The target is a cupin type-2 domain-containing protein from Sulfuracidifex.

Target sequence: MEFFKATVDSVQREEVKIGDTKDTFIQWLVTKAQGSESYALRRFTMKPGGVITCHNHKYVETVYLLQGKLEVSVGNQKLQMEKDSYVFINKFVPHELKNIGNEEVVFLCVISYEDDMKIKALDKCPED

Starting minibinder sequence: RRRKRYREFRKLWEELIEDAEEDGLDPEEYIYEYAAGYYNGYKNSPYGQEAWKVFLEVLEEYRRR

Predicted complex (target, then binder):
Amino acid sequence: MEFFKATVDSVQREEVKIGDTKDTFIQWLVTKAQGSESYALRRFTMKPGGVITCHNHKYVETVYLLQGKLEVSVGNQKLQMEKDSYVFINKFVPHELKNIGNEEVVFLCVISYEDDMKIKALDKCPED
Amino acid sequence: RRRKRYREFRKLWEELIEDAEEDGLDPEEYIYEYAAGYYNGYKNSPYGQEAWKVFLEVLEEYRRR
């Protein structure tokens, strides 16, 4: 496949099942199936009150917020994300994402392909 | 409280070594990367300093095996 063009309406939304994650859905937009050998592009939607509970993994990721108010706990920092802000999360850094607004959150997420793609659910993100 | 946290860190690092071995990964590289990521945001706190000290103990013990 030399190129791939699609719209998100054609991509099935799947429920995210990390730890106690709730009200969060993922769409896999570009992966190895389309010939991307180094990274995947994903799109997330979160209902009000939605949370991706604390976890970490070897692969790195960048979160780019398209819509809504998202709080990202990364390491021991809580980041308030607004439209068009983005954050890079390095290898194994604990993180949690929370829709803190009254509207749907939508963000893009780019992850690397690594030799270990497992996700470790954590009871909580570490604090001081 | 310190003894409970110490045992929790011991368990964490030892389980990560086992996980790496089961997956055919290099355990020293794996736990070092994990410690750097997990610990990096907390390196100036007592929690993070304790985690790093226990990590070094477990790593040294592994190297002697």
């Amino acid at each position: 496949m030399e190129f791939f063009k699609a719209t998100v309406d054609s991509v099935q939304r799947e429920e995210v099942k990390i730890g106690d994650t709730k009200d969060t859905f993922i769409q896999w937009l570009v992966t190895k199936a389309q010939g991307s050998e180094s990274y995947a592009l994903r799109r997330f939607t979160m209902k009000p009150g939605g949370v991706i509970t604390c976890h970490n993994h070897k692969y790195v990721e960048t979160v780019y917020l398209l819509q809504g108010k998202l709080e990202v706990s990364v390491g021991n920092q809580k980041l308030q994300m607004e439209k068009d802000s983005y954050v890079f999360i390095n290898k194994f850094v604990p993180h949690e994402l929370k829709n803190i607004g009254n509207e749907e959150v939508v963000f893009l997420c780019v992850i690397s392909y690594e030799d270990d793609m497992k996700i470790k659910a954590l009871d909580k993100c570490p604090e001081d | 409280r310190r003894r409970k946290r110490y045992r929790e860190f011991r368990k964490l690092w030892e389980e990560l070594i086992e996980d790496a071995e089961e997956d055919g990964l290099d355990p020293e590289e794996y736990i070092y990367e994990y410690a750097a990521g997990y610990y990096n945001g907390y390196k100036n706190s007592p929690y993070g300093q304790e985690a790093w000290k226990v990590f070094l103990e477990v790593l040294e013990e592994y190297r002697r095996r």

No experiment stands behind these structures or binding outcomes; all are computed predictions.

## Round 1: Leu25

What is the verdict on changing the binder's leucine 25 to asparagine?

Result: Highly detrimental to predicted binding. In a binder loop, Leu25 rests against the target's Asp115 and Asp116; with asparagine, the binder cannot be placed reliably. The loop may need leucine's nonpolar bulk.

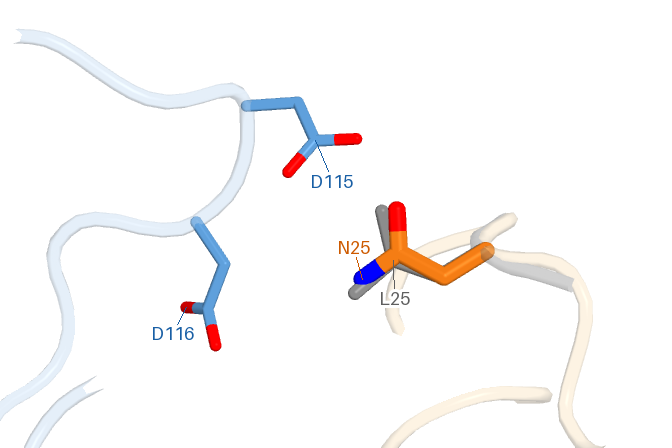
Leucine 25 (gray) to asparagine (orange), overlaid on the earlier pose, with target Asp115 and Asp116 (blue). The close-ups each come from a single predicted structure, whose polar contacts are dashed; the text goes by what most predictions agree on, which may be fewer bonds.

## Round 2: Tyr38

Does tyrosine 38 to arginine weaken or strengthen the modelled association?

Result: It weakens it greatly. Tyr38, in the binder's second helix, lies against target Pro94, whereas the variant finds no dependable pose. Aromatic rings pair well with proline, and a flexible, charged chain is probably a poor replacement.

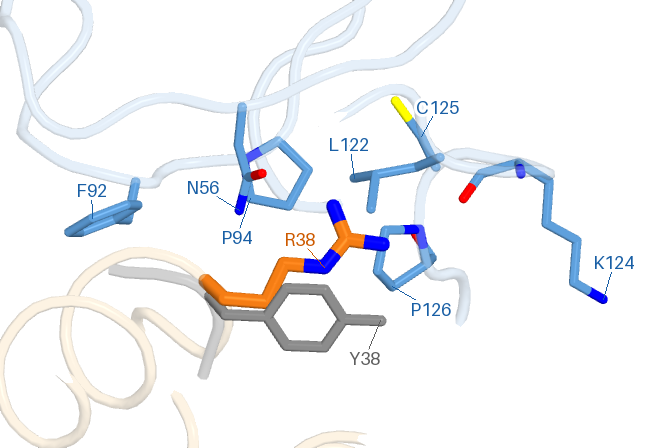
Tyrosine 38 to arginine, overlaid on the earlier pose, near target Phe92, Pro94 and Pro126.

## Round 3: Ser45

Where does serine 45 to threonine stand against the parent, the best design so far?

Result: Ahead in predicted binding, and it becomes the parent. Serine in this binder loop grazes target Asp128; threonine grazes Asn76 too, and binder Tyr42 gains contact with target Pro94. The added methyl may help settle the loop.

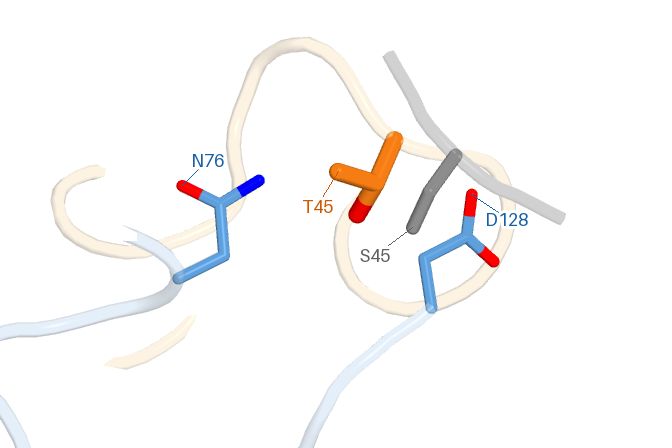
Serine 45 to threonine, with target Asn76 and Asp128.

## Round 4: Trp13 and Tyr47

True or false: tryptophan 13 to tyrosine with tyrosine 47 to isoleucine weakens predicted binding.

Result: False, it strengthens, and both substitutions are kept. Binder position 13, in the first helix, makes no lasting target contact either way. In the third helix, Ile47 keeps tyrosine's contact with target Pro126 and adds packing and a backbone hydrogen bond with Asp128. Binder Tyr30 and Tyr38 gain packing against target Asp116 and Pro126, respectively. Neither substitution can be credited alone.

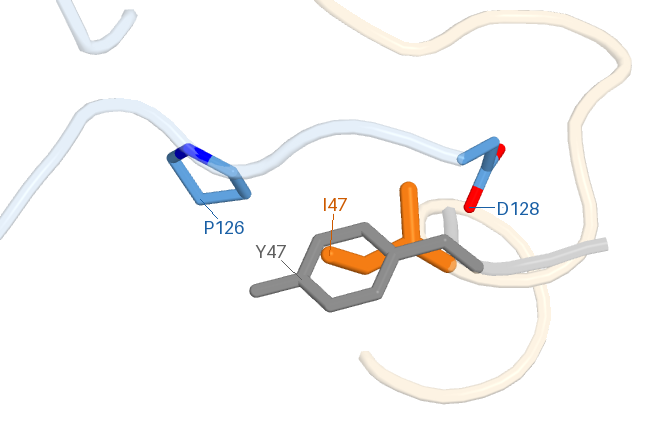
Tyrosine 47 to isoleucine, with target Pro126 and Asp128.

## Round 5: Asp19 and Ile47

Does aspartate 19 to asparagine with isoleucine 47 to glutamate make the binder stick better?

Result: No, predicted binding is far worse. First-helix position 19 has no stable target contact in either design. Glu47 only brushes target Pro126 and Glu127, giving up isoleucine's hold, and binder Tyr42 loses its packing with target Pro94 and hydrogen bond to the Pro126 backbone. A carboxylate plausibly suits the target's acidic tail poorly, though the two substitutions are not separated.

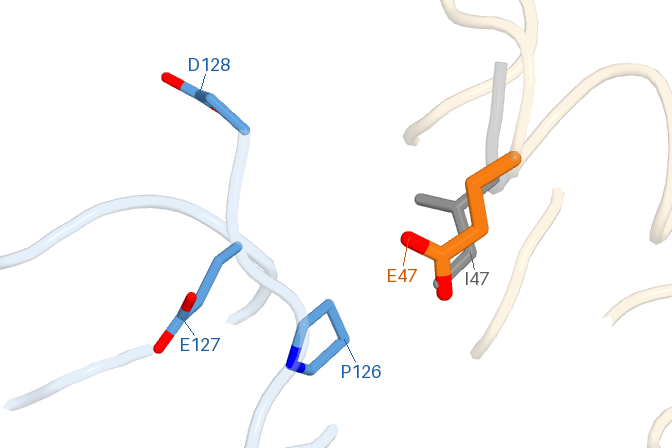
Isoleucine 47 to glutamate, with target Pro126, Glu127 and Asp128.

## Round 6: Leu16

How would you characterise the effect of leucine 16 to alanine?

Result: Favourable: predicted binding improves, and alanine is carried forward. Leucine in the first helix only skims target Lys120, and alanine has no regular partner. Binder Glu15 now forms a salt bridge with that lysine and binder Asp19 meets target Lys118, although binder Tyr34 loses its hydrogen bond to target Asn56. A smaller side chain may let the helix sit more comfortably.

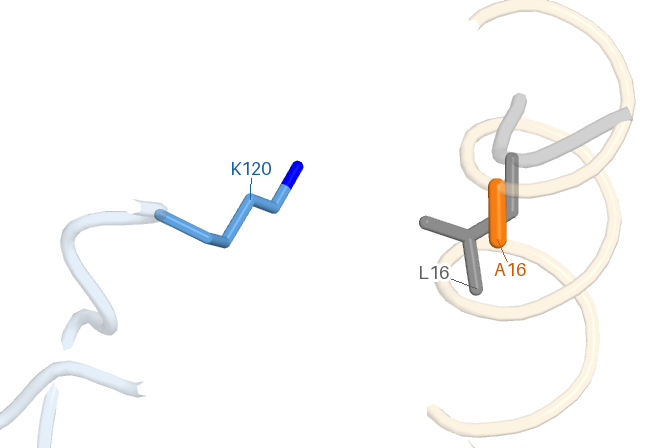
Leucine 16 to alanine, with target Lys120.

## Round 7: Arg5

What is the verdict on arginine 5 to tyrosine?

Result: Detrimental to predicted binding. The binder's first helix trades a salt bridge with target Asp128 for contact with Pro126 and a hydrogen bond to the Glu127 backbone. Positive charge near this acidic tail may be worth more than the new contacts.

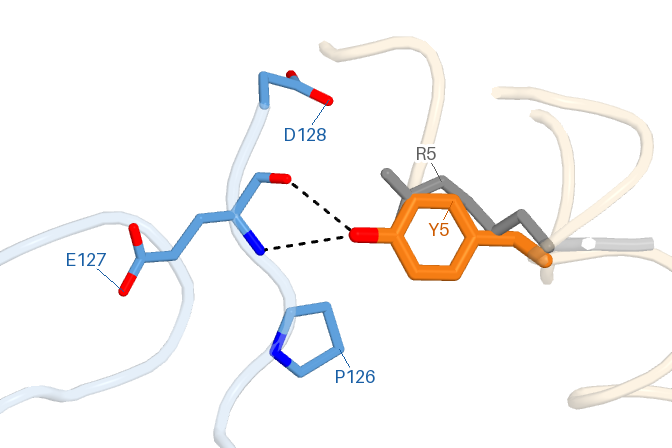
Arginine 5 to tyrosine, with target Pro126, Glu127 and Asp128.

## Round 8: Arg5 and Glu15

Does arginine 5 to leucine with glutamate 15 to arginine weaken or strengthen the computed association?

Result: It weakens it. These first-helix positions lose their salt bridges to target Asp128 and Lys120 and find no new partners. Binder Asp19, Tyr30 and Tyr34 take up contact with that lysine, apparently without compensating. Either substitution could be responsible.

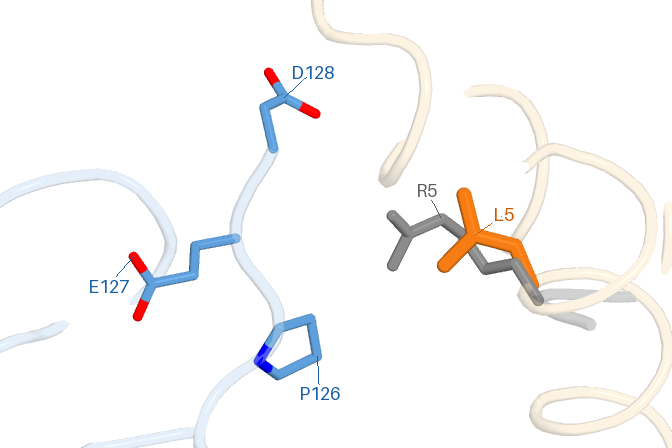
Arginine 5 to leucine, with target Pro126, Glu127 and Asp128.

## Round 9: Gln49

Where does glutamine 49 to arginine stand relative to the parent?

Result: About level in predicted binding, so the parent stays. Neither side chain engages the target from the third helix. The bridge from binder Arg5 to target Asp128 disappears, suggesting that this particular pairing is dispensable.

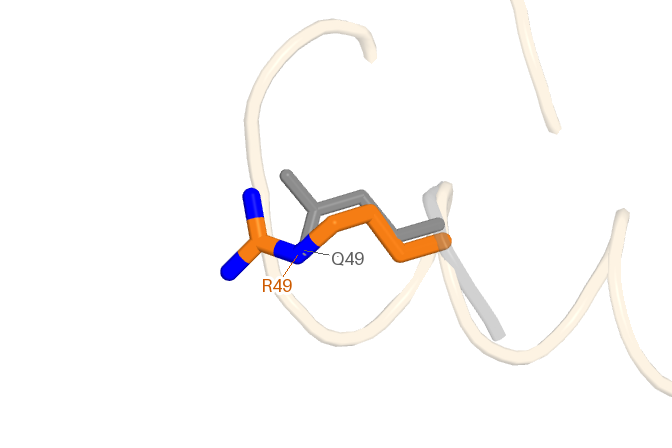
Glutamine 49 to arginine, with no target residue close enough to draw.

## Round 10: Gly41

True or false: glycine 41 to isoleucine weakens predicted binding.

Result: True. Gly41, in the binder's second helix, makes a backbone-to-backbone hydrogen bond with target Asn76. Isoleucine instead meets target Val74, Gly75 and Val93, while binder Tyr42 leaves target Pro94. The added bulk probably prevents the close backbone approach that glycine allows.

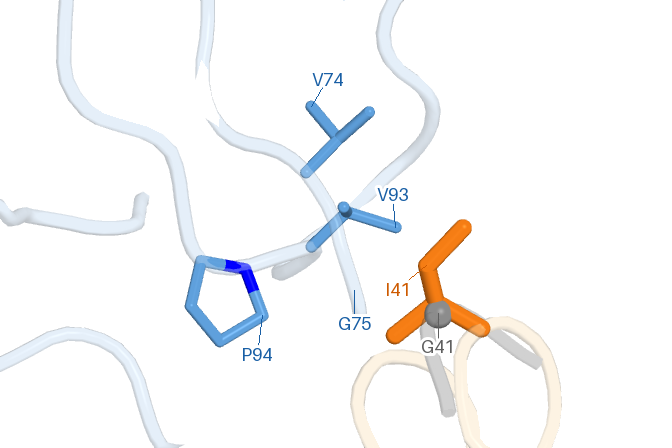
Glycine 41 to isoleucine, with target Val74, Gly75, Val93 and Pro94.

## Round 11: Glu33

Does glutamate 33 to arginine make the binder stick better?

Result: No, predicted binding is much worse. From the second helix, Glu33 forms salt bridges with target Lys58 and Lys91 and leans on Phe92. The variant has no trustworthy pose, perhaps because a bulky cation replaces the lysines' acidic partner.

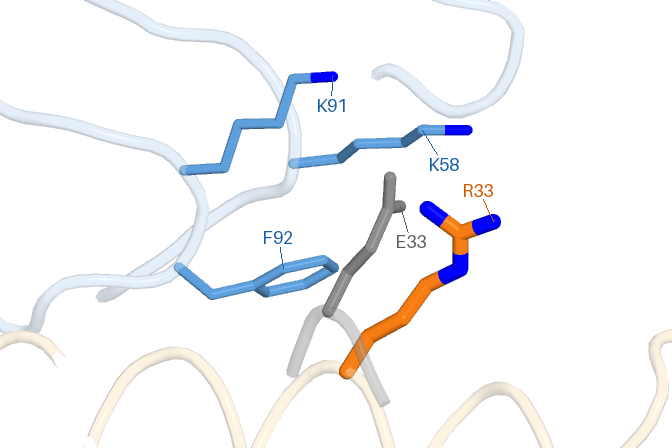
Glutamate 33 to arginine, with target Lys58, Lys91 and Phe92.

## Round 12: Pro46

How would you characterise the effect of proline 46 to lysine?

Result: Neutral: predicted binding hardly changes, and the parent stays. Proline in the third helix only grazes target Asp128, and lysine makes no lasting contact, so little seems to be at stake.

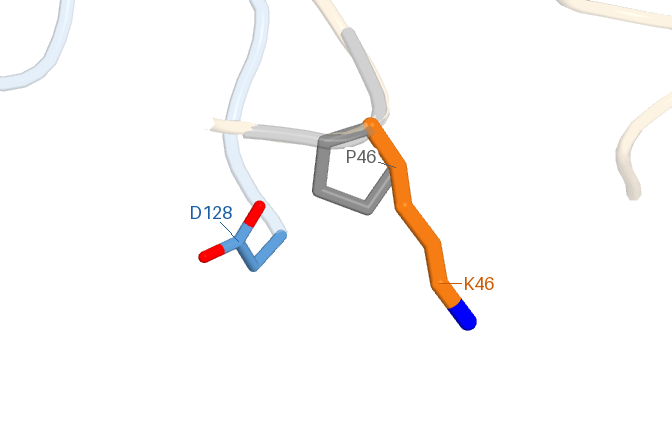
Proline 46 to lysine, with target Asp128.

## Round 13: Glu33

What is the verdict on glutamate 33 to alanine?

Result: Detrimental to predicted binding, though less so than arginine. Alanine still touches target Phe92 but cannot pair with Lys58 or Lys91, which suggests that the carboxylate itself matters.

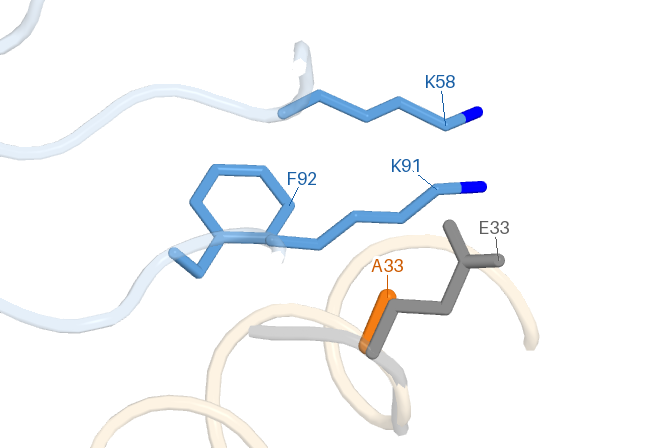
Glutamate 33 to alanine, with target Lys58, Lys91 and Phe92.

## Round 14: Tyr34 and Ile47

Does tyrosine 34 to arginine with isoleucine 47 to valine weaken or strengthen the modelled association?

Result: It weakens it sharply. In the binder's second helix, Arg34 keeps contact with target Phe92 but loses Asn56. The shorter Val47 keeps target Pro126 and Asp128 but loses Glu127. Poorer packing at either site could contribute.

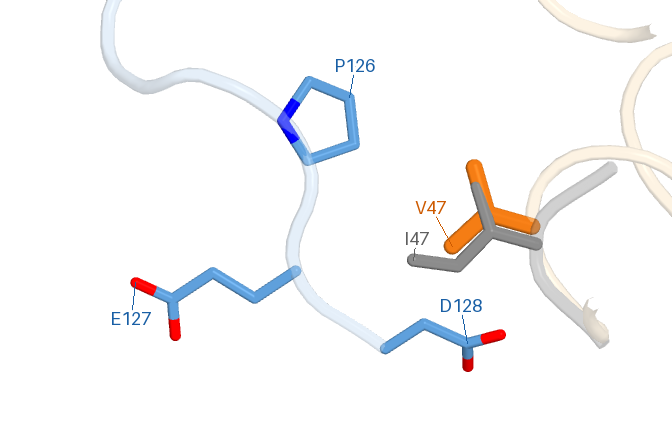
Isoleucine 47 to valine, with target Pro126, Glu127 and Asp128.

## Round 15: Glu15

Where does glutamate 15 to glutamine stand relative to the parent?

Result: Roughly level in predicted binding, and it is not kept. Glutamine gives up the salt bridge to target Lys120, but binder Asp19 takes it over while Tyr30 and Tyr34 close against the lysine, probably offsetting the loss.

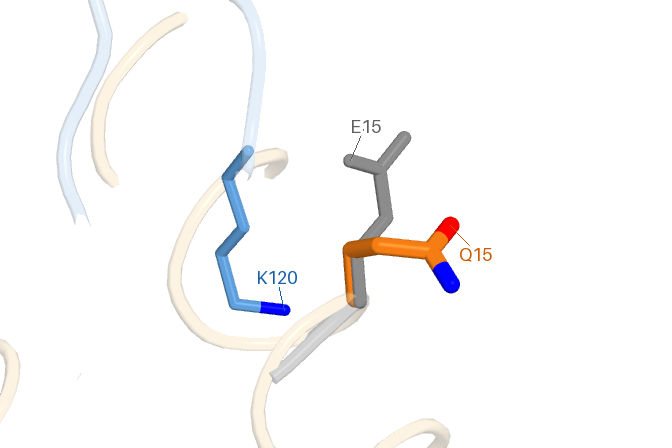
Glutamate 15 to glutamine, with target Lys120.

## Round 16: Tyr34

True or false: tyrosine 34 to tryptophan weakens predicted binding.

Result: True. Tryptophan retains target Asn56 and Phe92 and reaches Lys120, but binder Tyr38 loses target Pro126. The larger ring may disturb packing one helical turn away.

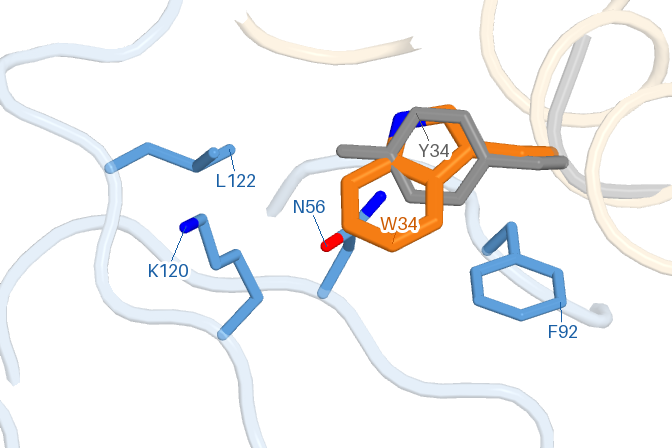
Tyrosine 34 to tryptophan, with target Asn56, Phe92, Lys120 and Leu122.

## Round 17: Glu15 and Glu33

Does glutamate 15 to serine with glutamate 33 to lysine make the binder stick better?

Result: No, predicted binding worsens. Binder Ser15 replaces the salt bridge to target Lys120 with a hydrogen bond. Binder Lys33 still touches target Phe92 but loses glutamate's bridges and sits near the like-charged target Lys58. That fits the earlier results at position 33, although serine's share is unknown.

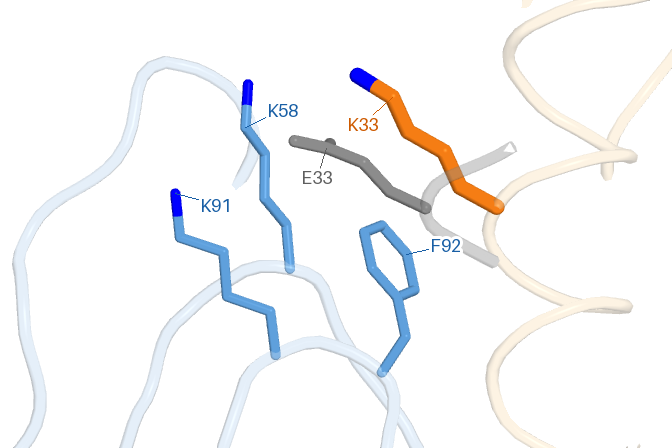
Glutamate 33 to lysine, with target Lys58, Lys91 and Phe92.

## Round 18: Lys43

How would you characterise the effect of lysine 43 to arginine?

Result: Neutral: predicted binding is about the same, and the parent stays. Lysine in this binder loop only skims target Asn76; arginine keeps the charge and has no consistent partner.

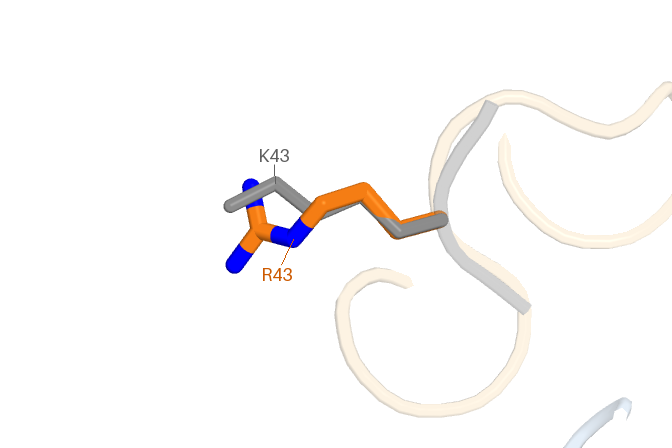
Lysine 43 to arginine, with no target residue close enough to draw.

## What the target wants

The best design comes from round 6 and is predicted to bind far better than the start. It carries tryptophan 13 to tyrosine, leucine 16 to alanine, serine 45 to threonine and tyrosine 47 to isoleucine.

Final sequence: RRRKRYREFRKLYEEAIEDAEEDGLDPEEYIYEYAAGYYNGYKNTPIGQEAWKVFLEVLEEYRRR

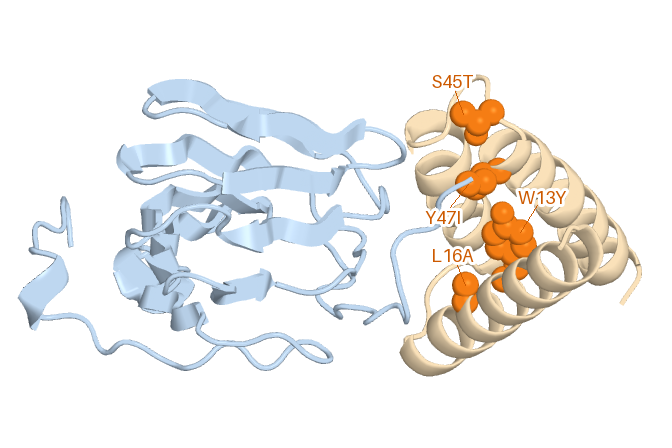
The final complex, with the target pale blue, the binder pale orange and the substituted side chains as orange spheres.

The predictions favour a second helix with glutamate at 33 facing target Lys58 and Lys91, tyrosines at 34 and 38 against target Phe92 and Pro94, and glycine at 41 beside the backbone of target Asn76. Binder Tyr30 and Tyr42 extend this aromatic surface, though neither is varied. Around it, they favour nonpolar Leu25 against target Asp115, a small alanine at 16 and threonine at 45. Binder Arg5 and Ile47 appear to suit the target's tail, although position 47 is only ever changed alongside another. Positions 43, 46 and 49 tolerate the substitutions tried, and 15 accepts glutamine.

The predictions argue against removing or reversing the charge at 33, putting asparagine at 25 or arginine at 38, and adding bulk at 34 or 41, even when that bulk brings new contacts.